The binder in this study covers a mostly helical patch on a transcription factor from the fungal family Aspergillaceae, where nonpolar side chains sit among charged and polar ones. Nobody has measured binding here: every structure and outcome comes from a computational prediction.

The target, possibly a single domain of the protein: MLLGLAQSADSDTKDYGKQHLFAARALISSMLQDTSKSMNTDHAVWLCLGMYLYWDMCSSFLVDPCEPQGLNLLNISNAVHMMGDWHHPMYGTCSGLLFIIANVGRYCRQIVDSPQNRNLMQEAVLVAQLTTWKTIPANPGLYHLYEAFRKHGLIFLYRALAQAQSGRFMDPDMVEARESLIQQYAEETVRHLMQIPATSYYLNFQSLPLLTAGSELSELDQYLRDQVRDRFRAIYSLNRLPANLLALRLLEELWDARDSGNPSFWLPHALQKDWQLLLG

The starting design, a 69-residue minibinder: MLILTALAALQPDEYDIEDIDDNTIELSFVYGDLEVEMELDKEEVKKMDPEEIIQILVKAIQEAAEEQN

Backbone model:
């Protein structure tokens, strides 16, 4: 009942969240257009942009690619470049990484919906952006969080690509290398997130990378699967957002399927169920 | 093995990794309509992590794309 009400696309406040995202996109675009001529960007604009960037990362794969996006990505990219390593009060110095992951999310949703629309150069650029992104984190908790965000983006991208190639012959050594790389990143991501104490303010930022990495854990990783279960329950206990319980239900379904020989990418599975997992 | 892991991040259509001599690997791969060939120093590659090799591969792809135009 509660999860169904929270996730209903045809009811009330959840559609309201999507409508507010588009309104926020329009406002951000207007603010950046007004300041692009003068080069006088103050920290109030960067504060608003940084909050939007986090929201965009968590929602980018939920937006139907066929809808008008209302985004001026060039202006956002320029503003993120000007922000540089500015320490955002919410999450520190990772604003640029959030933008990259949002672009990964938009791209992954596009090719999940329409595999024929792959853009190989864009894929190479996204991989390079995730693998070259670096910052000096203010503390170890942020270091672990940023690594979890980065690896989430890589796993998400690799799985979307693998699914777009399903049904094609692939060299078995390449398939094995890909699966091993994804498994390694998933285990590393979970271990990074477990370094963040359950009492940390940063607990609230873990749900998306935890889902992505958790979904790739095999039956040989039952200890890590239990840690993922406990972490989602801790996040839910803190924030009471039903999406965290729905994410855990999704994980249990994906683990059962994987253990039966049918591993799958979590995004198309959630979309097929009409689950709008906003994990912010 | 490390090179194959880095290639897996790009998932090329075809690839070939050959030892030319004791110190040199020749790598070739097909990325869409691009054919990329390069030589890698075995000792330098051993010092790299997979993401550093991925960066080299992406630069080679970008260079091949520019030469095609």
């Amino acid at each position: 009942m509660l999860l169904g009400l929270a996730q209903s696309a045809d009811s009330d406040t959840k559609d309201y969240g999507k409508q507010h995202l588009f309104a926020a996109r329009a406002l951000i675009s207007s603010m950046l257009q007004d300041t692009s001529k003068s080069m006088n960007t103050d920290h109030a604009v960067w504060l608003c942009l940084g909050m939007y960037l986090y929201w965009d990362m968590c929602s980018s794969f939920l937006v139907d690619p066929c809808e008008p996006q209302g985004l001026n990505l060039l202006n956002i990219s320029n503003a993120v470049h000007m922000m540089g390593d500015w320490h955002h009060p919410m999450y520190g110095t990772c604003s640029g990484l959030l933008f990259i992951i949002a672009n990964v999310g938009r791209y992954c949703r596009q090719i999940v919906d329409s595999p024929q629309n792959r853009n190989l150069m864009q894929e190479a650029v996204l991989v390079a952006q995730l693998t070259t992104w670096k910052t000096i984190p203010a503390n170890p908790g942020l270091y672990h969080l940023y690594e979890a965000f980065r690896k989430h983006g890589l796993i998400f991208l690799y799985r979307a690509l693998a699914q777009a190639q399903s049904g094609r012959f692939m060299d078995p050594d390449m398939v094995e290398a890909r699966e091993s790389l994804i498994q390694q990143y998933a285990e590393e991501t979970v271990r990074h997130l477990m370094q963040i104490p359950a009492t940390s303010y940063y607990l609230n930022f873990q749900s998306l990378p935890l889902l992505t990495a958790g979904s790739e854990l095999s039956e040989l990783d039952q200890y890590l699967r239990d840690q993922v279960r406990d972490r989602f329950r801790a996040i839910y206990s803190l924030n009471r957002l039903p999406a965290n319980l729905l994410a855990l239900r999704l994980l249990e379904e994906l683990w059962d399927a994987r253990d039966s020989g049918n591993p799958s990418f979590w995004l198309p599975h959630a979309l097929q169920k009409d689950w709008q997992l906003l994990l912010g | 093995m490390l090179i194959l892991t880095a290639l897996a991040a790009l998932q090329p259509d075809e690839y070939d990794i050959e030892d030319i001599d004791d110190n040199t690997i020749e790598l070739s791969f097909v990325y869409g309509d691009l054919e990329v060939e390069m030589e890698l120093d075995k000792e330098e590659v051993k010092k790299m992590d997979p993401e550093e090799i991925i960066q080299i591969l992406v630069k080679a792809i970008q260079e091949a794309a520019e030469e095609q135009n």

Residues numbered below 70 are the binder's, and those above 100 are the target's. Each candidate is compared with the baseline, the best design so far. If it does better, it becomes the baseline; otherwise its mutations are dropped.

Problem: Could L to V at position 34, E to G at 51 and Q to M at 62 tighten the binder's hold? E51, in the third helix, rests against T131, forms a salt bridge with R150 and hydrogen-bonds to Y185. L34, in the third strand, grazes M121, while Q62 grazes M121 and V125.

Solution: No, the predicted hold is far looser, and the binder cannot be placed reliably. Glycine removes the charged side chain and tends to destabilize helices, making it the likeliest culprit of the three.

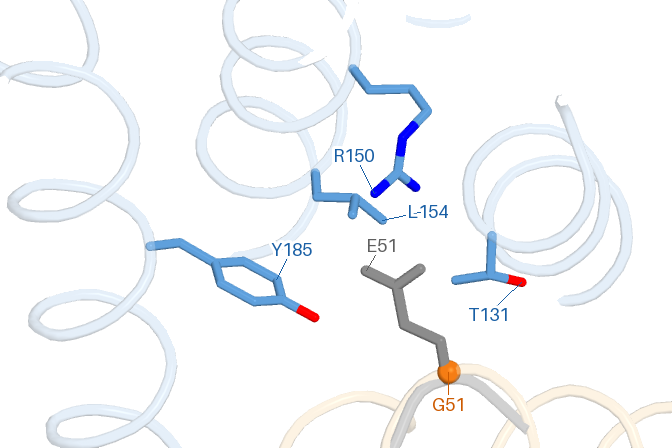
E to G at 51, overlaid on the baseline pose near T131, R150 and Y185, with the old side chain gray, the new residue orange and the target blue. Dashes in these pictures mark polar contacts in a single prediction; some don't hold up in repeat predictions, and the text doesn't count them.

Problem: Are P to I at position 12, Y to F at 15 and E to K at 51 tolerated? P12, in a loop, and Y15, in the first strand, both touch M174. Y15 also hydrogen-bonds to D171, and E51 pairs with R150.

Solution: No, predicted affinity falls sharply, with no dependable pose. Lysine would bring positive charge toward R150, and phenylalanine lacks the hydroxyl that can bond to D171. Either could contribute.

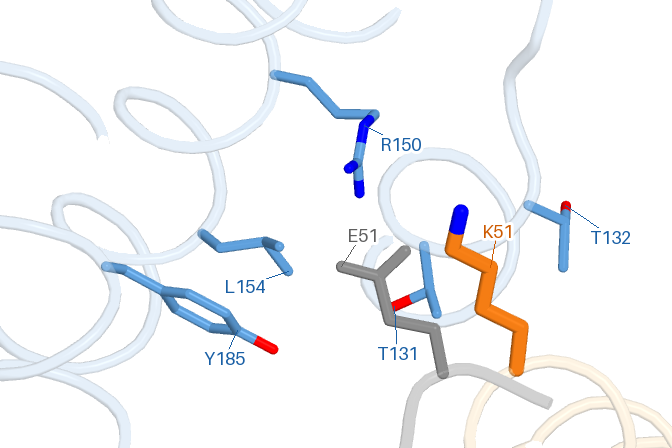
E to K at 51, with the target's T131, R150 and Y185.

Problem: Suppose only improvements are worth making. Do L to M at position 7, A to G at 8 and D to L at 13 qualify? In the first helix, L7 brushes M174 and A8 sits against A177 and R178. D13 forms a salt bridge with R168.

Solution: They don't; predicted binding drops steeply and the placement is uncertain. Leucine cannot keep the salt bridge, though the effects cannot be separated.

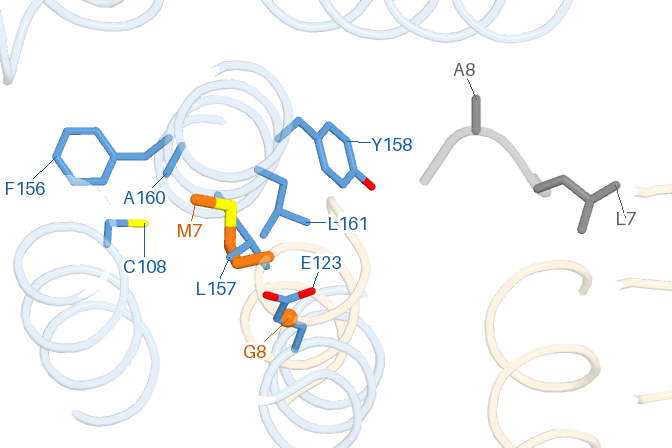
A to G at 8 and L to M at 7, overlaid on the baseline pose with the target's L157, Y158 and L161.

Problem: Could Q to V at position 11 and E to L at 51 give a firmer grip? Q11, in a loop, lies against R178, and E51 bonds to R150 and Y185.

Solution: No, the modelled grip is much weaker, and no trustworthy pose emerges. Leucine suits a helix but can make neither bond, which suggests that position 51 needs more than bulk.

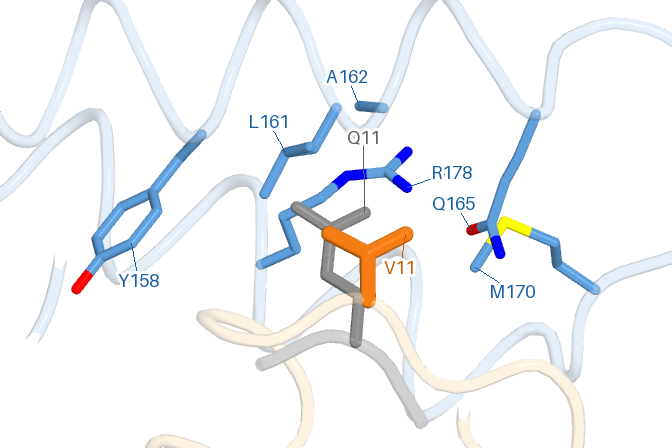
Q to V at 11, with the target's L161, Q165 and R178.

Problem: Can the binder take Y to F at position 15, E to R at 51 and A to V at 65 without losing affinity? Y15 bonds to D171, E51 pairs with R150, and A65, late in the third helix, touches M121.

Solution: No, a large loss is predicted, without a clear pose. Arginine facing R150 probably brings repulsion, although the missing hydroxyl at 15 is again an alternative explanation.

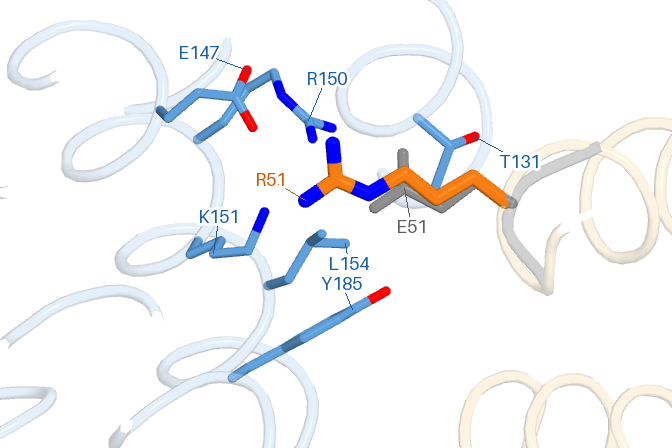
E to R at 51, overlaid on the baseline pose near R150, K151 and Y185.

Problem: If the bar is better binding, do L to W at position 4 and T to I at 5 clear it? Both are in the first helix, where L4 touches D173 and A177, and T5 just reaches L181.

Solution: They don't; computed binding is far worse. W4 meets D173 and M174, I5 settles against L181, and A8 and Q11 gain contact with M174, while Y15 stops leaning on D171. These contacts don't explain so large a drop.

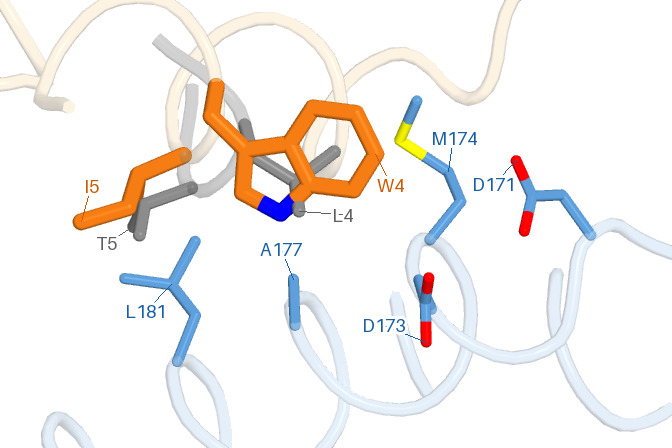
L to W at 4 and T to I at 5, with the target's D173, M174 and L181.

Problem: Could Y to E at position 31 and Q to T at 55 strengthen the hold? Y31, in the second strand, lies against L120 and A124 and hydrogen-bonds to the L120 backbone. Q55, in the third helix, touches T132 and bonds to the T131 backbone.

Solution: No, the predicted hold is much looser and the pose unresolved. Both replacements are shorter and may miss those backbone partners, and glutamate is a poor match for nonpolar neighbors.

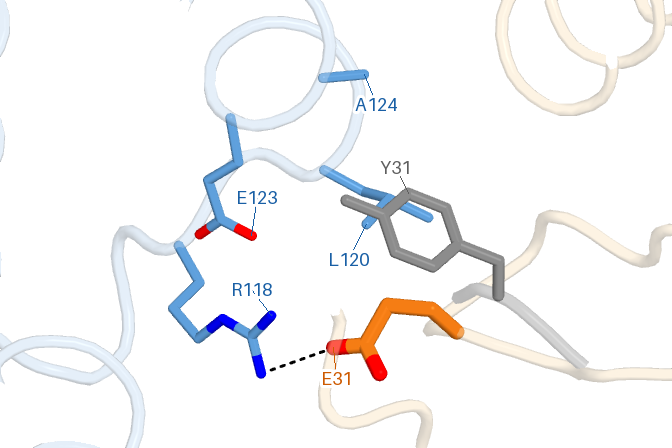
Y to E at 31, with the target's L120, E123 and A124.

Problem: Does affinity survive Q to I at position 11 and Y to L at 31? Q11 touches R178, while Y31 contacts L120 and A124.

Solution: No, predicted affinity falls heavily, with no convincing placement. Leucine keeps the nonpolar character at 31 but loses the ring and hydroxyl, so greasiness alone may not be enough.

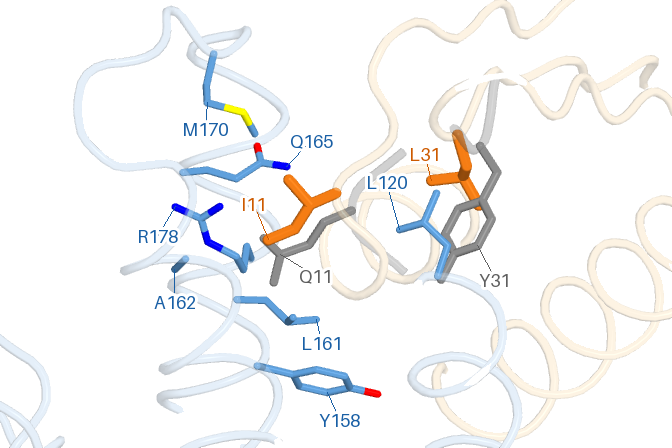
Q to I at 11 and Y to L at 31, with the target's L120, Q165 and R178.

Problem: Would Q to F at position 11 and Y to L at 31 earn a place in a budget reserved for gains? The same contacts are involved: Q11 with R178, and Y31 with L120 and A124.

Solution: They wouldn't; modelled binding is far lower and the pose again doubtful. Losing Y31 is the common thread in these three candidates, though it never changes alone.

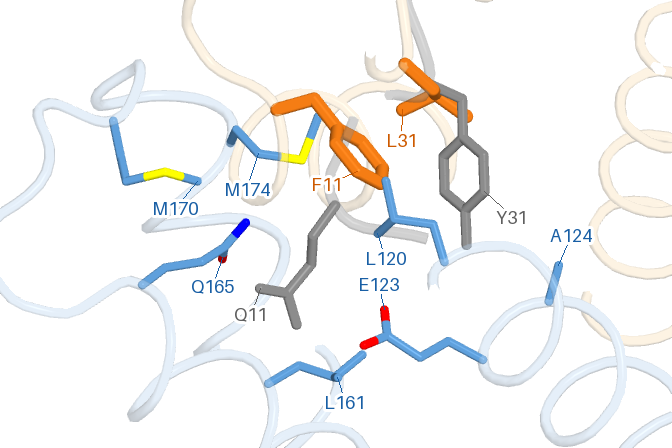
Y to L at 31 and Q to F at 11, overlaid on the baseline pose near L120, A124 and Q165.

Problem: Could A to G at position 8 and L to F at 34 tighten the hold? A8 sits against A177 and R178, and L34 only skims M121.

Solution: No, the predicted hold is looser. F34 makes fuller contact with M121, and E51 and Q55 draw closer to Y185 and T131, respectively. But G8 only grazes M174 and R178, and L4 leaves A177. In this combination, looser packing along the first helix may outweigh the gains.

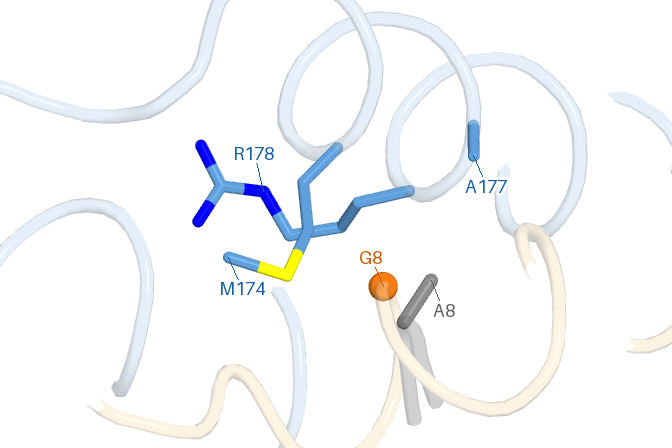
A to G at 8, with the target's M174, A177 and R178.

Problem: Are Y to V at position 15 and E to D at 51 tolerated? Y15 contacts D171 and M174, while E51 contacts T131, R150 and Y185.

Solution: No, predicted affinity declines. D51 keeps glutamate's interactions, supporting the idea that negative charge matters here. V15 keeps M174 but loses D171, a plausible cost despite new contacts from L4 and A8 to M174 and from L10 to V127.

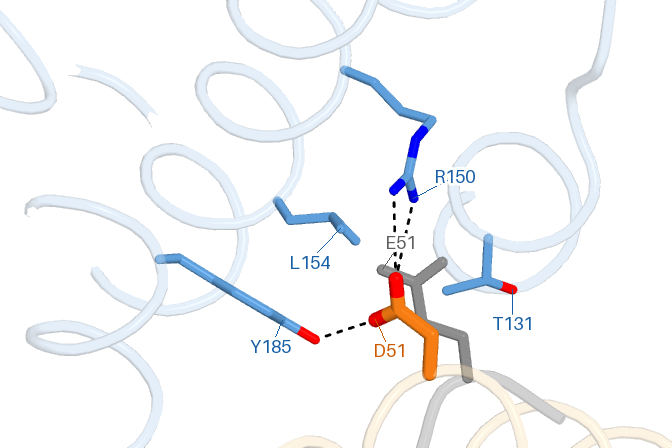
E to D at 51, with the target's T131, R150 and Y185.

Problem: Do Y to W at position 15, L to M at 34 and I to Y at 61 qualify as an improvement? Y15 bonds to D171, L34 skims M121, and I61, in the third helix, rests on M121.

Solution: They don't; predicted binding goes down. W15 touches D171, D173 and M174 without the hydrogen bond, and M34 has no lasting target contact. Y61 reaches M121 and A124, while Y31 loses A124 and bonds to E123. Extra packing at E51 and Q55 apparently cannot offset the lost bond and the rearrangement.

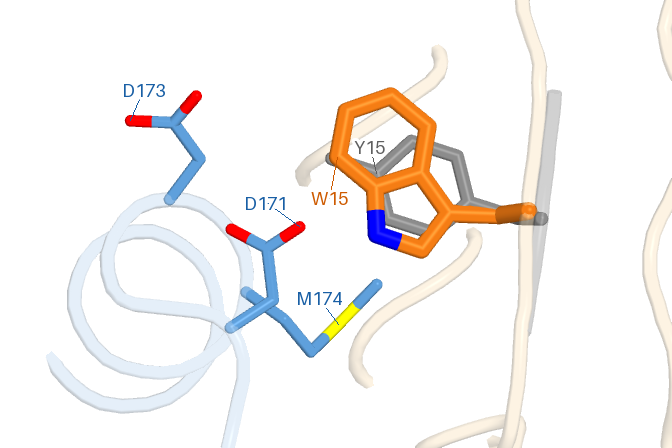
Y to W at 15, with the target's D171, D173 and M174.

Problem: Could Q to A at position 11, K to R at 47 and Q to F at 62 give a tighter hold? Q11 lies against R178, K47 in the second helix makes no persistent target contact, and Q62 grazes M121 and V125.

Solution: Yes, the predicted hold is tighter, and all three mutations enter the baseline. F62 nestles against M121, A124, V125 and A128. E51 adds a salt bridge with K151 and packing against Y185, and Q55 adds contact with T131. A11 only brushes Q165 and R178, and R47 stays uninvolved. An aromatic ring covering a nonpolar patch is the likeliest source of the gain, but no candidate isolates it.

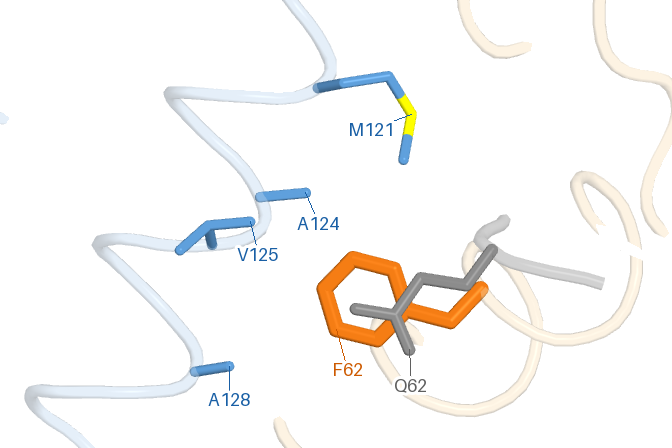
Q to F at 62, with the target's M121, A124, V125 and A128.

Problem: Does this baseline tolerate A to Y at position 9 and Y to L at 31? A9, in the first helix, touches Y158, and Y31 contacts L120 and A124.

Solution: No, computed affinity drops sharply and the pose becomes unreliable. Tyrosine may be too large at 9, but the result also matches every earlier replacement of Y31.

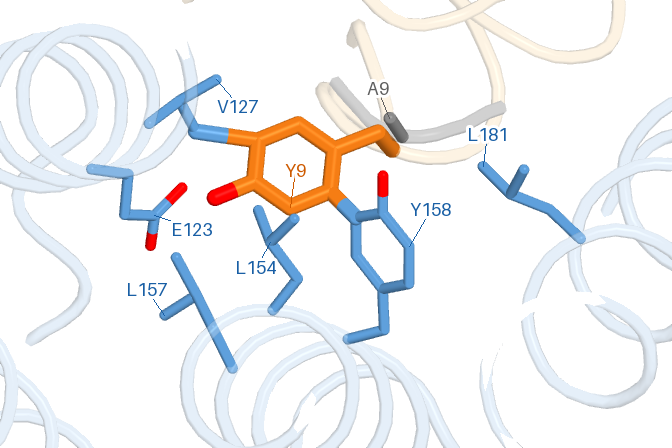
A to Y at 9, with the target's V127, L154, Y158 and L181.

Problem: On a budget for improvements only, do L to K at position 4, L to Y at 7 and A to N at 8 make the cut? In this baseline, L4 touches D173, M174 and A177, L7 touches M174, and A8 touches A177 and R178.

Solution: They don't; predicted binding is far weaker, with no settled pose. Larger side chains at 7 and 8 may crowd the target helix.

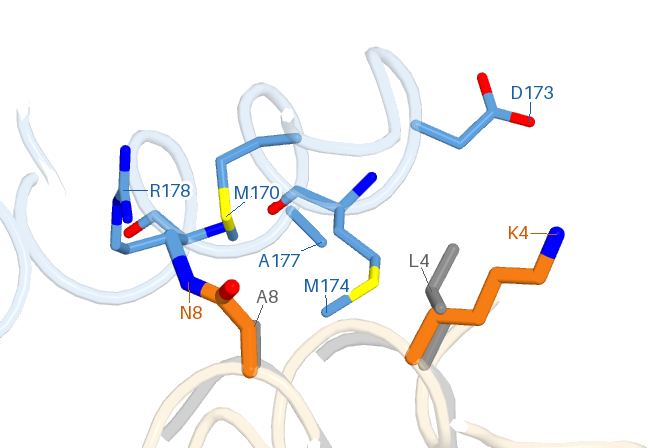
A to N at 8 and L to K at 4, with the target's D173, M174, A177 and R178.

Problem: Could L to H at position 7, A to K at 8 and P to Y at 12 firm up the hold? L7 and P12 lie against M174, and A8 against A177 and R178.

Solution: No, the modelled hold is far looser and the placement uncertain. Lysine brings bulk and like charge toward R178, while losing proline may loosen the loop.

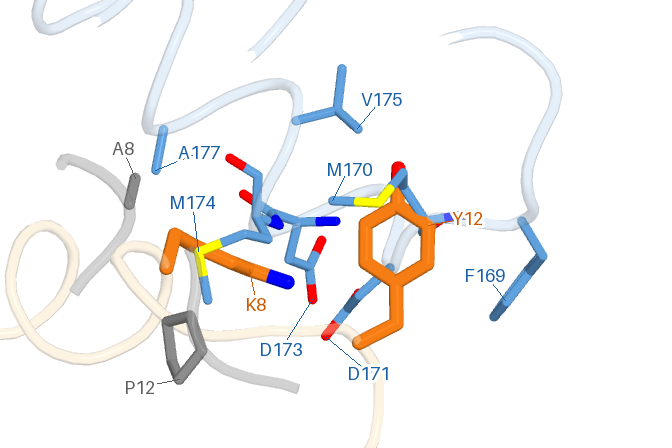
P to Y at 12 and A to K at 8, overlaid on the baseline pose near M170, M174 and A177.

Problem: Are L to Q at position 4 and A to G at 8 tolerated without loss of affinity? L4 rests on D173, M174 and A177, and A8 on A177 and R178.

Solution: Yes, predicted affinity even improves, and both mutations are kept. Q4 only skims leucine's former partners, but the backbones of G8 and A9 now hydrogen-bond to R178. Y15 trades D171 for a bond to D173, and E51 loses its bridge to K151. Removing the methyl group at 8 may let R178 reach the backbone. Since G8 also appears in two poorer candidates, any benefit seems to depend on the surrounding sequence.

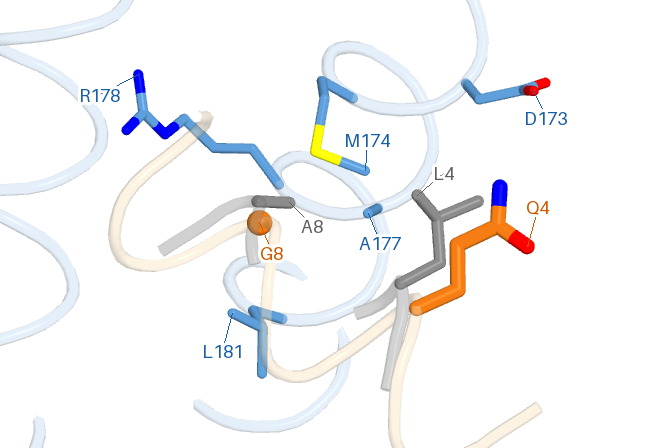
A to G at 8 and L to Q at 4, with the target's D173, M174, A177 and R178.

That candidate is the best overall. It carries Q4, G8, A11, R47 and F62, outranks the start, and has a confidently predicted interface.

The final sequence: MLIQTALGALAPDEYDIEDIDDNTIELSFVYGDLEVEMELDKEEVKRMDPEEIIQILVKAIFEAAEEQN

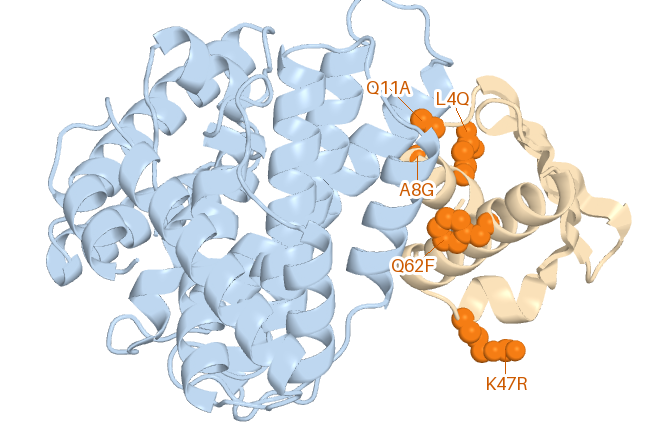
The final complex, with the target pale blue, the binder pale orange and the side chains that differ from the start as orange spheres.

So what does this target want? The predictions favor an acidic residue at binder position 51, facing R150 and Y185, and a tyrosine at 31, bonding to the L120 backbone. They favor nonpolar cover for the surface from M121 to A128, supplied by V58, I61 and the aromatic F62, with Q55 bonding to the T131 backbone nearby. Along the target's other contact helix, they favor L7, P12 and Y15 around M174, a hydroxyl at 15 for D171 or D173, and small residues at 8 and 9 that leave the backbone open to R178.

The predictions argue against a neutral or positive residue at 51, replacing either tyrosine, and adding bulk to the first helix or the loop after it. Because every candidate combines mutations, these preferences remain inferences about individual positions.